Side-chain swaps in a minibinder against a tail assembly chaperone

The starting design is a 66-residue minibinder that lays two helices against its target, a tail assembly chaperone.

Target sequence: MLVKINGKKLHLTTFEVETTVKNVRACLKAQKVFAKLSIAINKVKDDDDQSILDVLTAQENLLDEEEKFLKKILHLSDAQVDKIEDSAPEDVSEFVTDLIGKILQVDDSKSDND

Starting design: SEEELAKRLKKALLAAVKEVRKIAKELEEEAEEEGGTPKAEFRASSRLRHAIAAIFHEALREVFSQ

Folding the sequences together gives this model.
């Protein structure tokens, strides 16, 4: 089964992605990275400087893993990865989330998939 | 000074963490009101991911815009 995603907001093209086991595994791995950030945020204590720094580390890791996920699953060139690097973090996260929702078939959006 | 910047950064990050926790609780409550289905939980998680990115981006911008 193929899903379509429009990358225009990140200055990318429209991609077609297969809902293979390989791609589903990549989506689950990406969701685990986000879960780690959520856990780090919940562990913050006002008098624990390391717990605050761990949130920044988890955020950097999330950005790195979102980029790797997109490069892997969409077969991006280095030039396309540079366009992701130039994009706002929230736009990249929204794009990743939209793609994961389409592959896992849990999104509630029906816009422009075809 | 570096010491003053570090204090402002810590304060901004703690405020951002507390705001994220508040929003996460609100989003989880909304997902439960929608029945706690996988679709509702994914929507809540998606909105939380966006909110985290935006909140921390703004917090860091405020600290370093001085």
């Amino acid at each position: 089964m193929l899903v379509k995603i429009n990358g225009k907001k990140l200055h990318l093209t429209t991609f077609e992605v297969e809902t293979t086991v390989k791609n589903v595994r990549a989506c689950l791995k990406a969701q685990k990275v986000f879960a780690k950030l959520s856990i780090a945020i919940n562990k913050v204590k006002d008098d624990d400087d390391q717990s605050i720094l761990d949130v920044l580390t988890a955020q950097e890791n999330l950005l790195d893993e979102e980029e790797k996920f997109l490069k892997k699953i969409l077969h991006l060139s280095d030039a396309q990865v540079d366009k992701i690097e130039d994009s706002a973090p929230e736009d990249v996260s929204e794009f990743v989330t939209d793609l994961i929702g389409k592959i896992l078939q849990v999104d509630d959006s029906k816009s422009d998939n075809d | 000074s570096e010491e003053e910047l570090a204090k402002r950064l810590k304060k901004a990050l703690l405020a951002a963490v507390k705001e994220v926790r508040k929003i996460a609780k609100e989003l989880e409550e909304e997902a439960e009101e929608e029945g706690g289905t996988p679709k509702a939980e994914f929507r809540a998680s998606s909105r939380l991911r966006h909110a985290i990115a935006a909140i921390f981006h703004e917090a860091l911008r405020e600290v370093f815009s001085q």

On the binder's first helix, L13 and L14 rest against target I52, while R21 reaches the target's backbone. On the second, L48, R49 and I52 gather around target F34, and H50, A53 and H57 face target E90. Every structure and binding effect here comes from computer prediction, with nothing measured. Each mutant makes one swap in the running best, which at first is the starting design.

1. Q: Is R to E at position 21 tolerated without loss of affinity? A: No, a large loss is predicted. Binder R21 hydrogen-bonds to the backbone of target I41, N42 and V44. With glutamate, the model cannot place the binder reliably, so there are no new contacts to read. A likely cause is that arginine donates hydrogen bonds to backbone carbonyls and glutamate cannot. R21 stays.

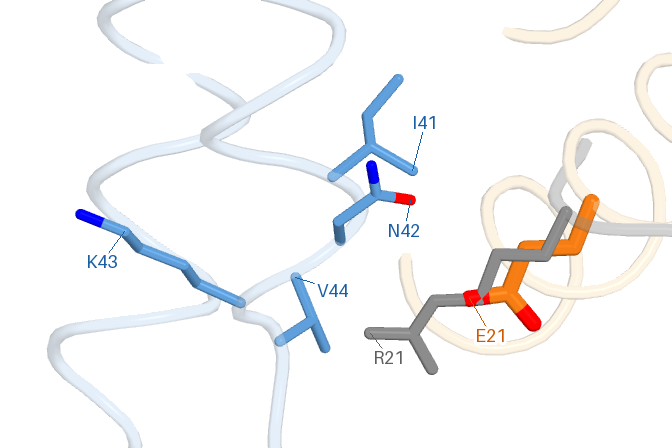
R to E at position 21, with the old side chain in gray, the new one in orange, and target I41, N42, K43 and V44 in blue. The close-ups each come from a single predicted structure, whose polar contacts are dashed; the text counts only contacts that most of the models share.

2. Q: Consider L to F at position 48. Is it worth making? A: Probably not; binding is predicted to fall. Both side chains lie against target F34. Elsewhere, binder F56 picks up target I41, while binder R21 stops resting against target N42. The larger ring may nudge the interface out of its fit, though the contacts leave the cause unclear. L48 stays.

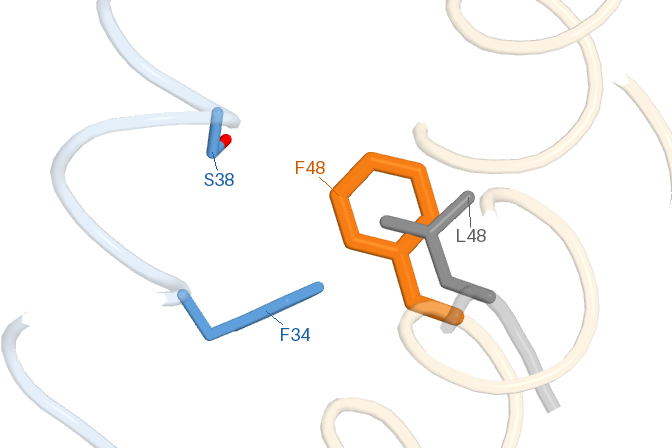
L to F at position 48, beside target F34 and S38.

3. Q: True or false: R to Q at position 49 would boost the binder's affinity. A: True, predicted affinity goes up. Glutamine keeps the hydrogen bond to target Q31 and the contact with F34, trades S93 for T97, and gives up the salt bridge to E66. A shorter, neutral polar group may be easier to bury beside an aromatic ring. This mutant becomes the running best.

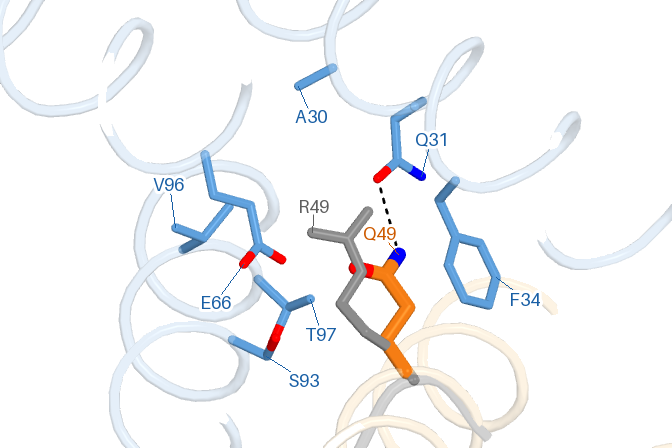
R to Q at position 49, among target Q31, F34, E66, S93 and T97.

4. Q: What is the expected affinity change for Q to F at position 49? A: A decrease. Phenylalanine still meets target F34, but loses glutamine's hydrogen bond to Q31 and its contact with T97. Taken with the arginine result, this suggests that the site prefers a modestly sized side chain that can hydrogen-bond. Q49 stays.

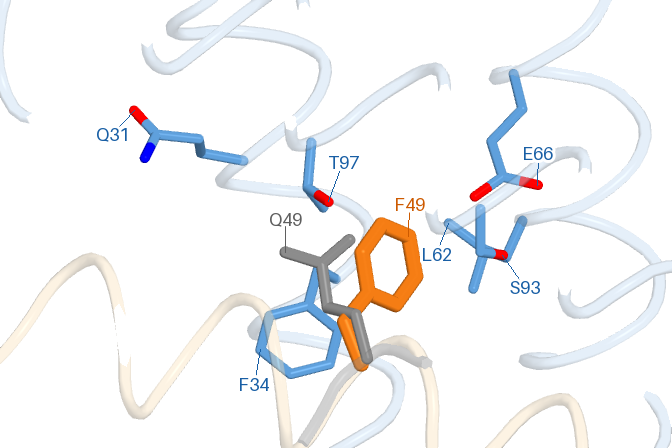
Q to F at position 49, with target Q31, F34, E66 and T97.

5. Q: Would one anticipate the mutant with L to Y at position 60 to bind less well than the running best? A: No; better binding is predicted. Leucine has no lasting contact with the target, whereas tyrosine reaches target L56 and Q59 and hydrogen-bonds to Q59. Its length and hydroxyl probably extend the interface. Meanwhile, binder V17 gains target I41, and binder K18 loses its salt bridge to target D46. Y60 is carried forward.

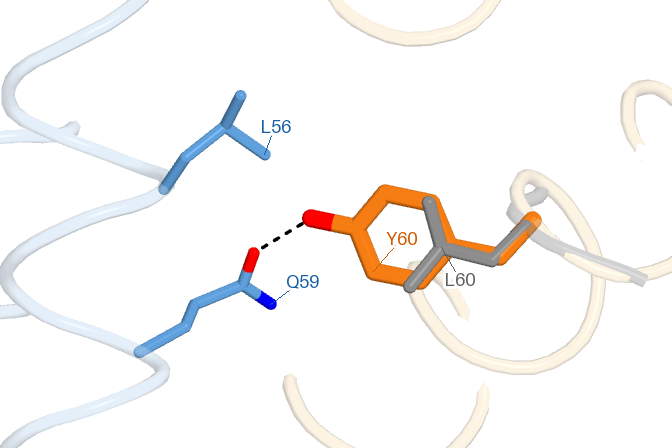
L to Y at position 60, next to target L56 and Q59.

6. Q: How is binding affected by A to T at position 53? A: Negatively, in the prediction. Threonine keeps alanine's contacts with target P89 and E90 and adds a hydrogen bond to S93, while binder I52 gains target L37. These additions do not explain the loss. Perhaps a branched side chain crowds a spot where the helix sits close to the target. A53 stays.

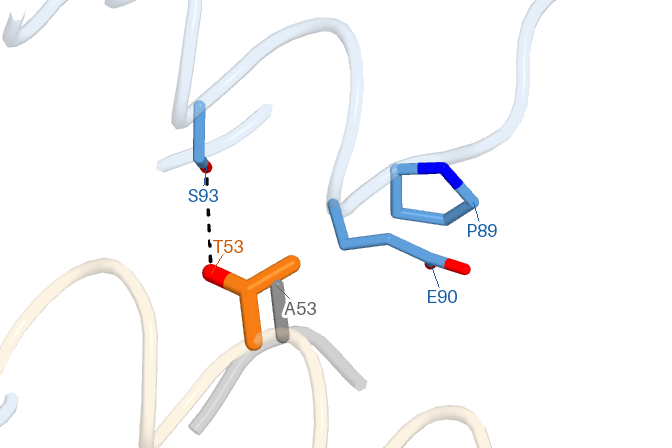
A to T at position 53, with target P89, E90 and S93.

7. Q: Is L to N at position 14 tolerated without loss of affinity? A: No, computed affinity drops. Leucine nestles against target D46 and I52, while asparagine only grazes these and V44. Binder K10 also slips off target I52. A shorter, polar side chain probably covers this partly hydrophobic patch poorly. L14 stays.

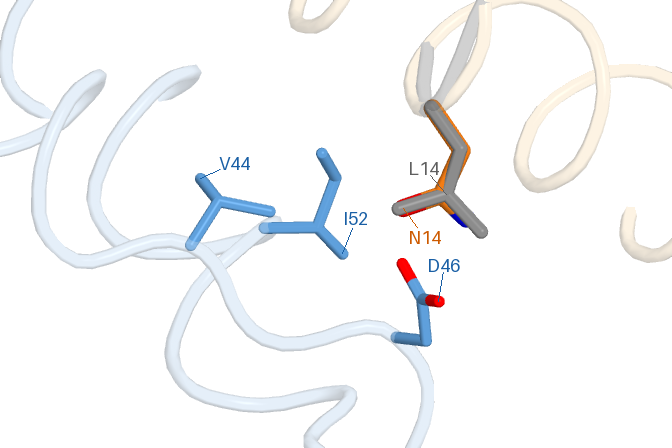
L to N at position 14, near target V44, D46 and I52.

8. Q: Is H to V at position 50 worth making? A: Probably, yes. A gain in binding is predicted. Histidine leans on target E90, whereas valine settles against S93 and E94, a turn further along the same target helix. Its compact shape may fit that surface better, even though binder V17 loses touch with target I41. V50 joins Q49 and Y60 in the running best.

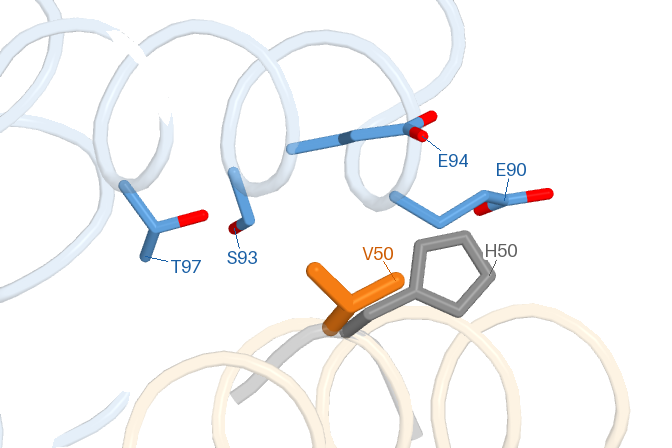
H to V at position 50, alongside target E90, S93, E94 and T97.

9. Q: True or false: V to I at position 17 would boost the binder's affinity. A: False; predicted affinity stays about level. Valine and isoleucine both contact V44 in a target loop. The extra carbon finds no new partner, so there seems to be room for it but no reward. The running best keeps V17.

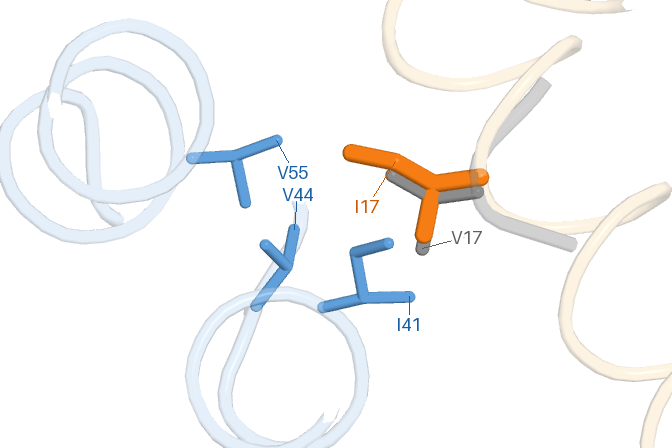
V to I at position 17, with target I41, V44 and V55.

10. Q: What is the expected affinity change for H to R at position 57? A: None to speak of. Both residues sit against target P89, and histidine's hydrogen bond to target E90 becomes a salt bridge with arginine. Either kind of polar pairing appears to serve, with no clear bonus for a full charge. H57 stays.

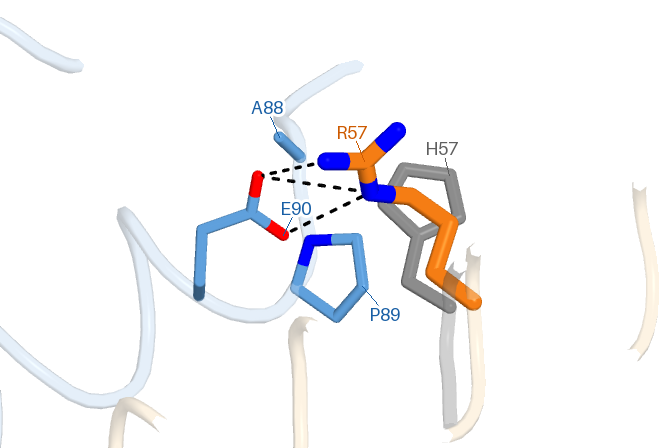
H to R at position 57, beside target A88, P89 and E90.

11. Q: Would one anticipate R to E at position 43 to weaken binding relative to the running best? A: No, comparable binding is predicted. Arginine forms a salt bridge with target D108, and glutamate finds no regular partner. That bridge apparently contributes little, as is common for charge pairs exposed to water. R43 stays.

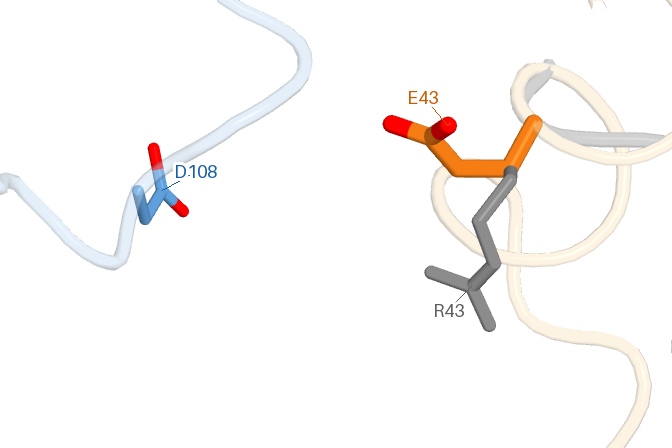
R to E at position 43, with target D108.

12. Q: How is binding affected by F to L at position 42? A: Hardly at all, as modelled. Phenylalanine spans target I100, G101 and V106, while leucine retains only V106. The ring's wider reach seems dispensable, at least while a hydrophobic side chain remains here. F42 stays.

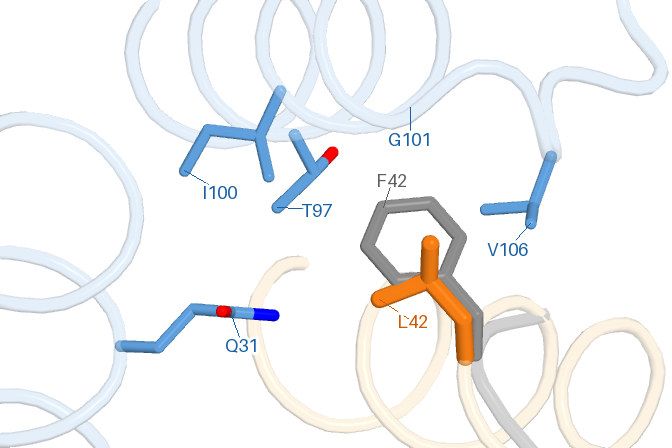
F to L at position 42, near target T97, I100, G101 and V106.

13. Q: Is F to Y at position 56 tolerated without loss of affinity? A: No, a loss is predicted. Phenylalanine touches target V55 and Q59, but tyrosine keeps only Q59. Unlike at binder position 60, the hydroxyl finds no hydrogen bond to the target, and it may push the ring away from the nonpolar V55. F56 stays.

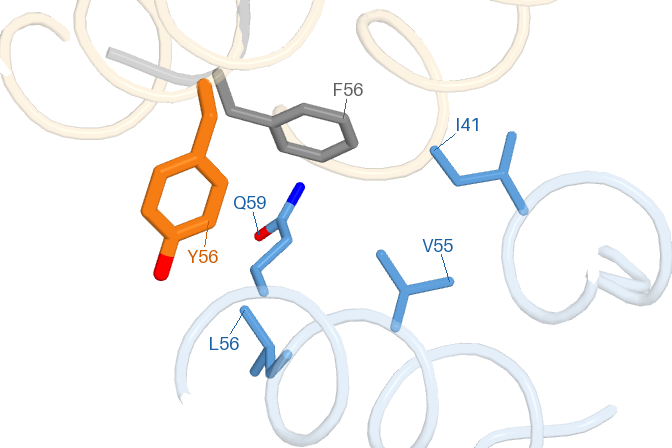
F to Y at position 56, among target I41, V55, L56 and Q59.

14. Q: What about A to R at position 53: is it worth it? A: Probably not; binding is predicted to fall sharply. Arginine retains target P89 and E90, reaches L63 and hydrogen-bonds to the backbone of Q59, while binder Q49 gains target S93. As with threonine, the added contacts are a poor guide. Forcing a long, charged side chain into an alanine-sized space probably costs far more than they return. A53 stays.

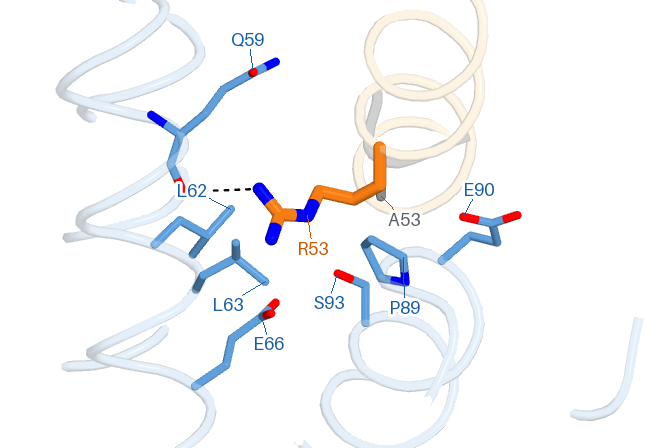
A to R at position 53, with target Q59, L63, P89, E90 and S93.

15. Q: True or false: V to K at position 50 would boost the binder's affinity. A: False; modelled affinity goes down. Lysine keeps contact with target E94 and forms a salt bridge to it, but loses S93. Histidine also lacks the S93 contact, so a close fit there may matter more than matching the nearby negative charge. V50 stays.

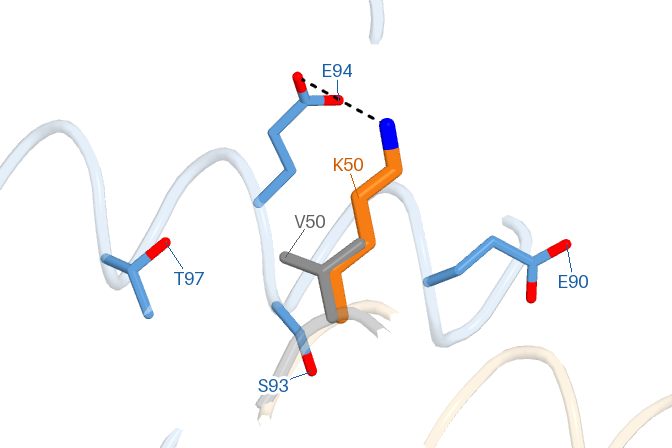
V to K at position 50, alongside target E90, S93, E94 and T97.

16. Q: What is the expected affinity change for H to L at position 57? A: A decrease. Leucine preserves the contact with target P89 but cannot hydrogen-bond to E90. Since histidine and arginine both engage that glutamate and fare alike, the missing polar interaction is the likely cause. H57 stays.

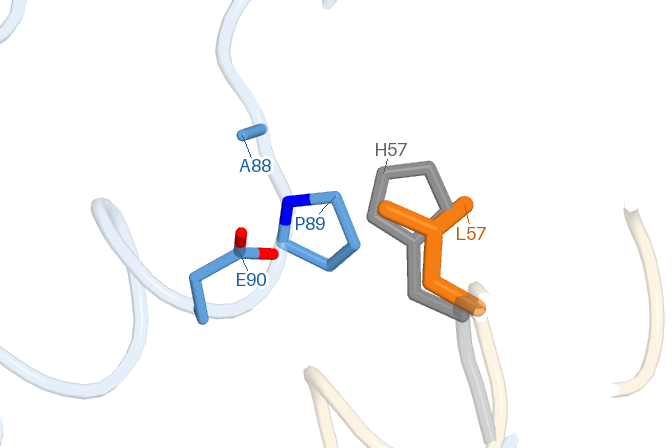
H to L at position 57, beside target A88, P89 and E90.

The best design overall carries R to Q at position 49, H to V at position 50 and L to Y at position 60. It is predicted to bind far better than the starting design, and its interface is modelled with confidence.

Final design: SEEELAKRLKKALLAAVKEVRKIAKELEEEAEEEGGTPKAEFRASSRLQVAIAAIFHEAYREVFSQ

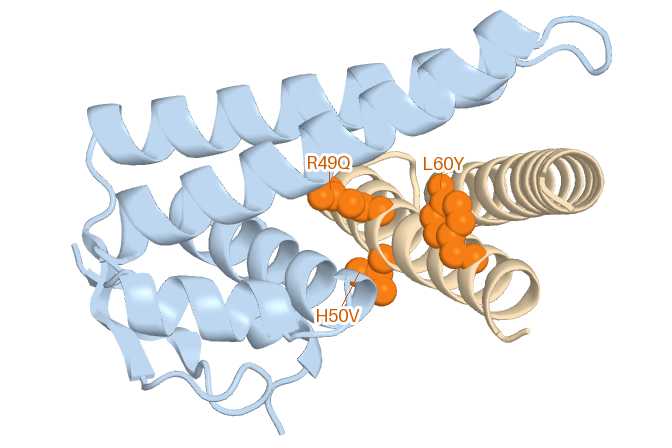
The whole final complex, with the target in pale blue, the binder in pale orange and the side chains that differ from the start as orange spheres.

On the binder's first helix, the predictions favor arginine at 21 to hydrogen-bond with the backbone of target I41, N42 and V44, and leucine at 14 to cover target I52.

On the second helix, they favor leucine at 48 and a neutral polar side chain at 49, both against target F34. In the final model, binder Q49 hydrogen-bonds to target E66 instead of Q31, so its exact partner is uncertain. Position 50 does best with a compact valine against target S93 and E94, and 53 with a small alanine against target P89 and E90. Further along, the preferences are phenylalanine at 56 against target V55, a hydrogen-bond donor at 57 for target E90, and tyrosine at 60 to reach target L56 and Q59. Binder positions 17, 42 and 43 each tolerate the one swap tried.

Above all, the predictions argue against glutamate at 21 and bulk at 53. They also disfavor phenylalanine at 48 or 49, added polarity at 14 or 56, lysine at 50 and leucine at 57. Against this target, they tend to reward close fit and well-placed hydrogen bonds more than additional salt bridges.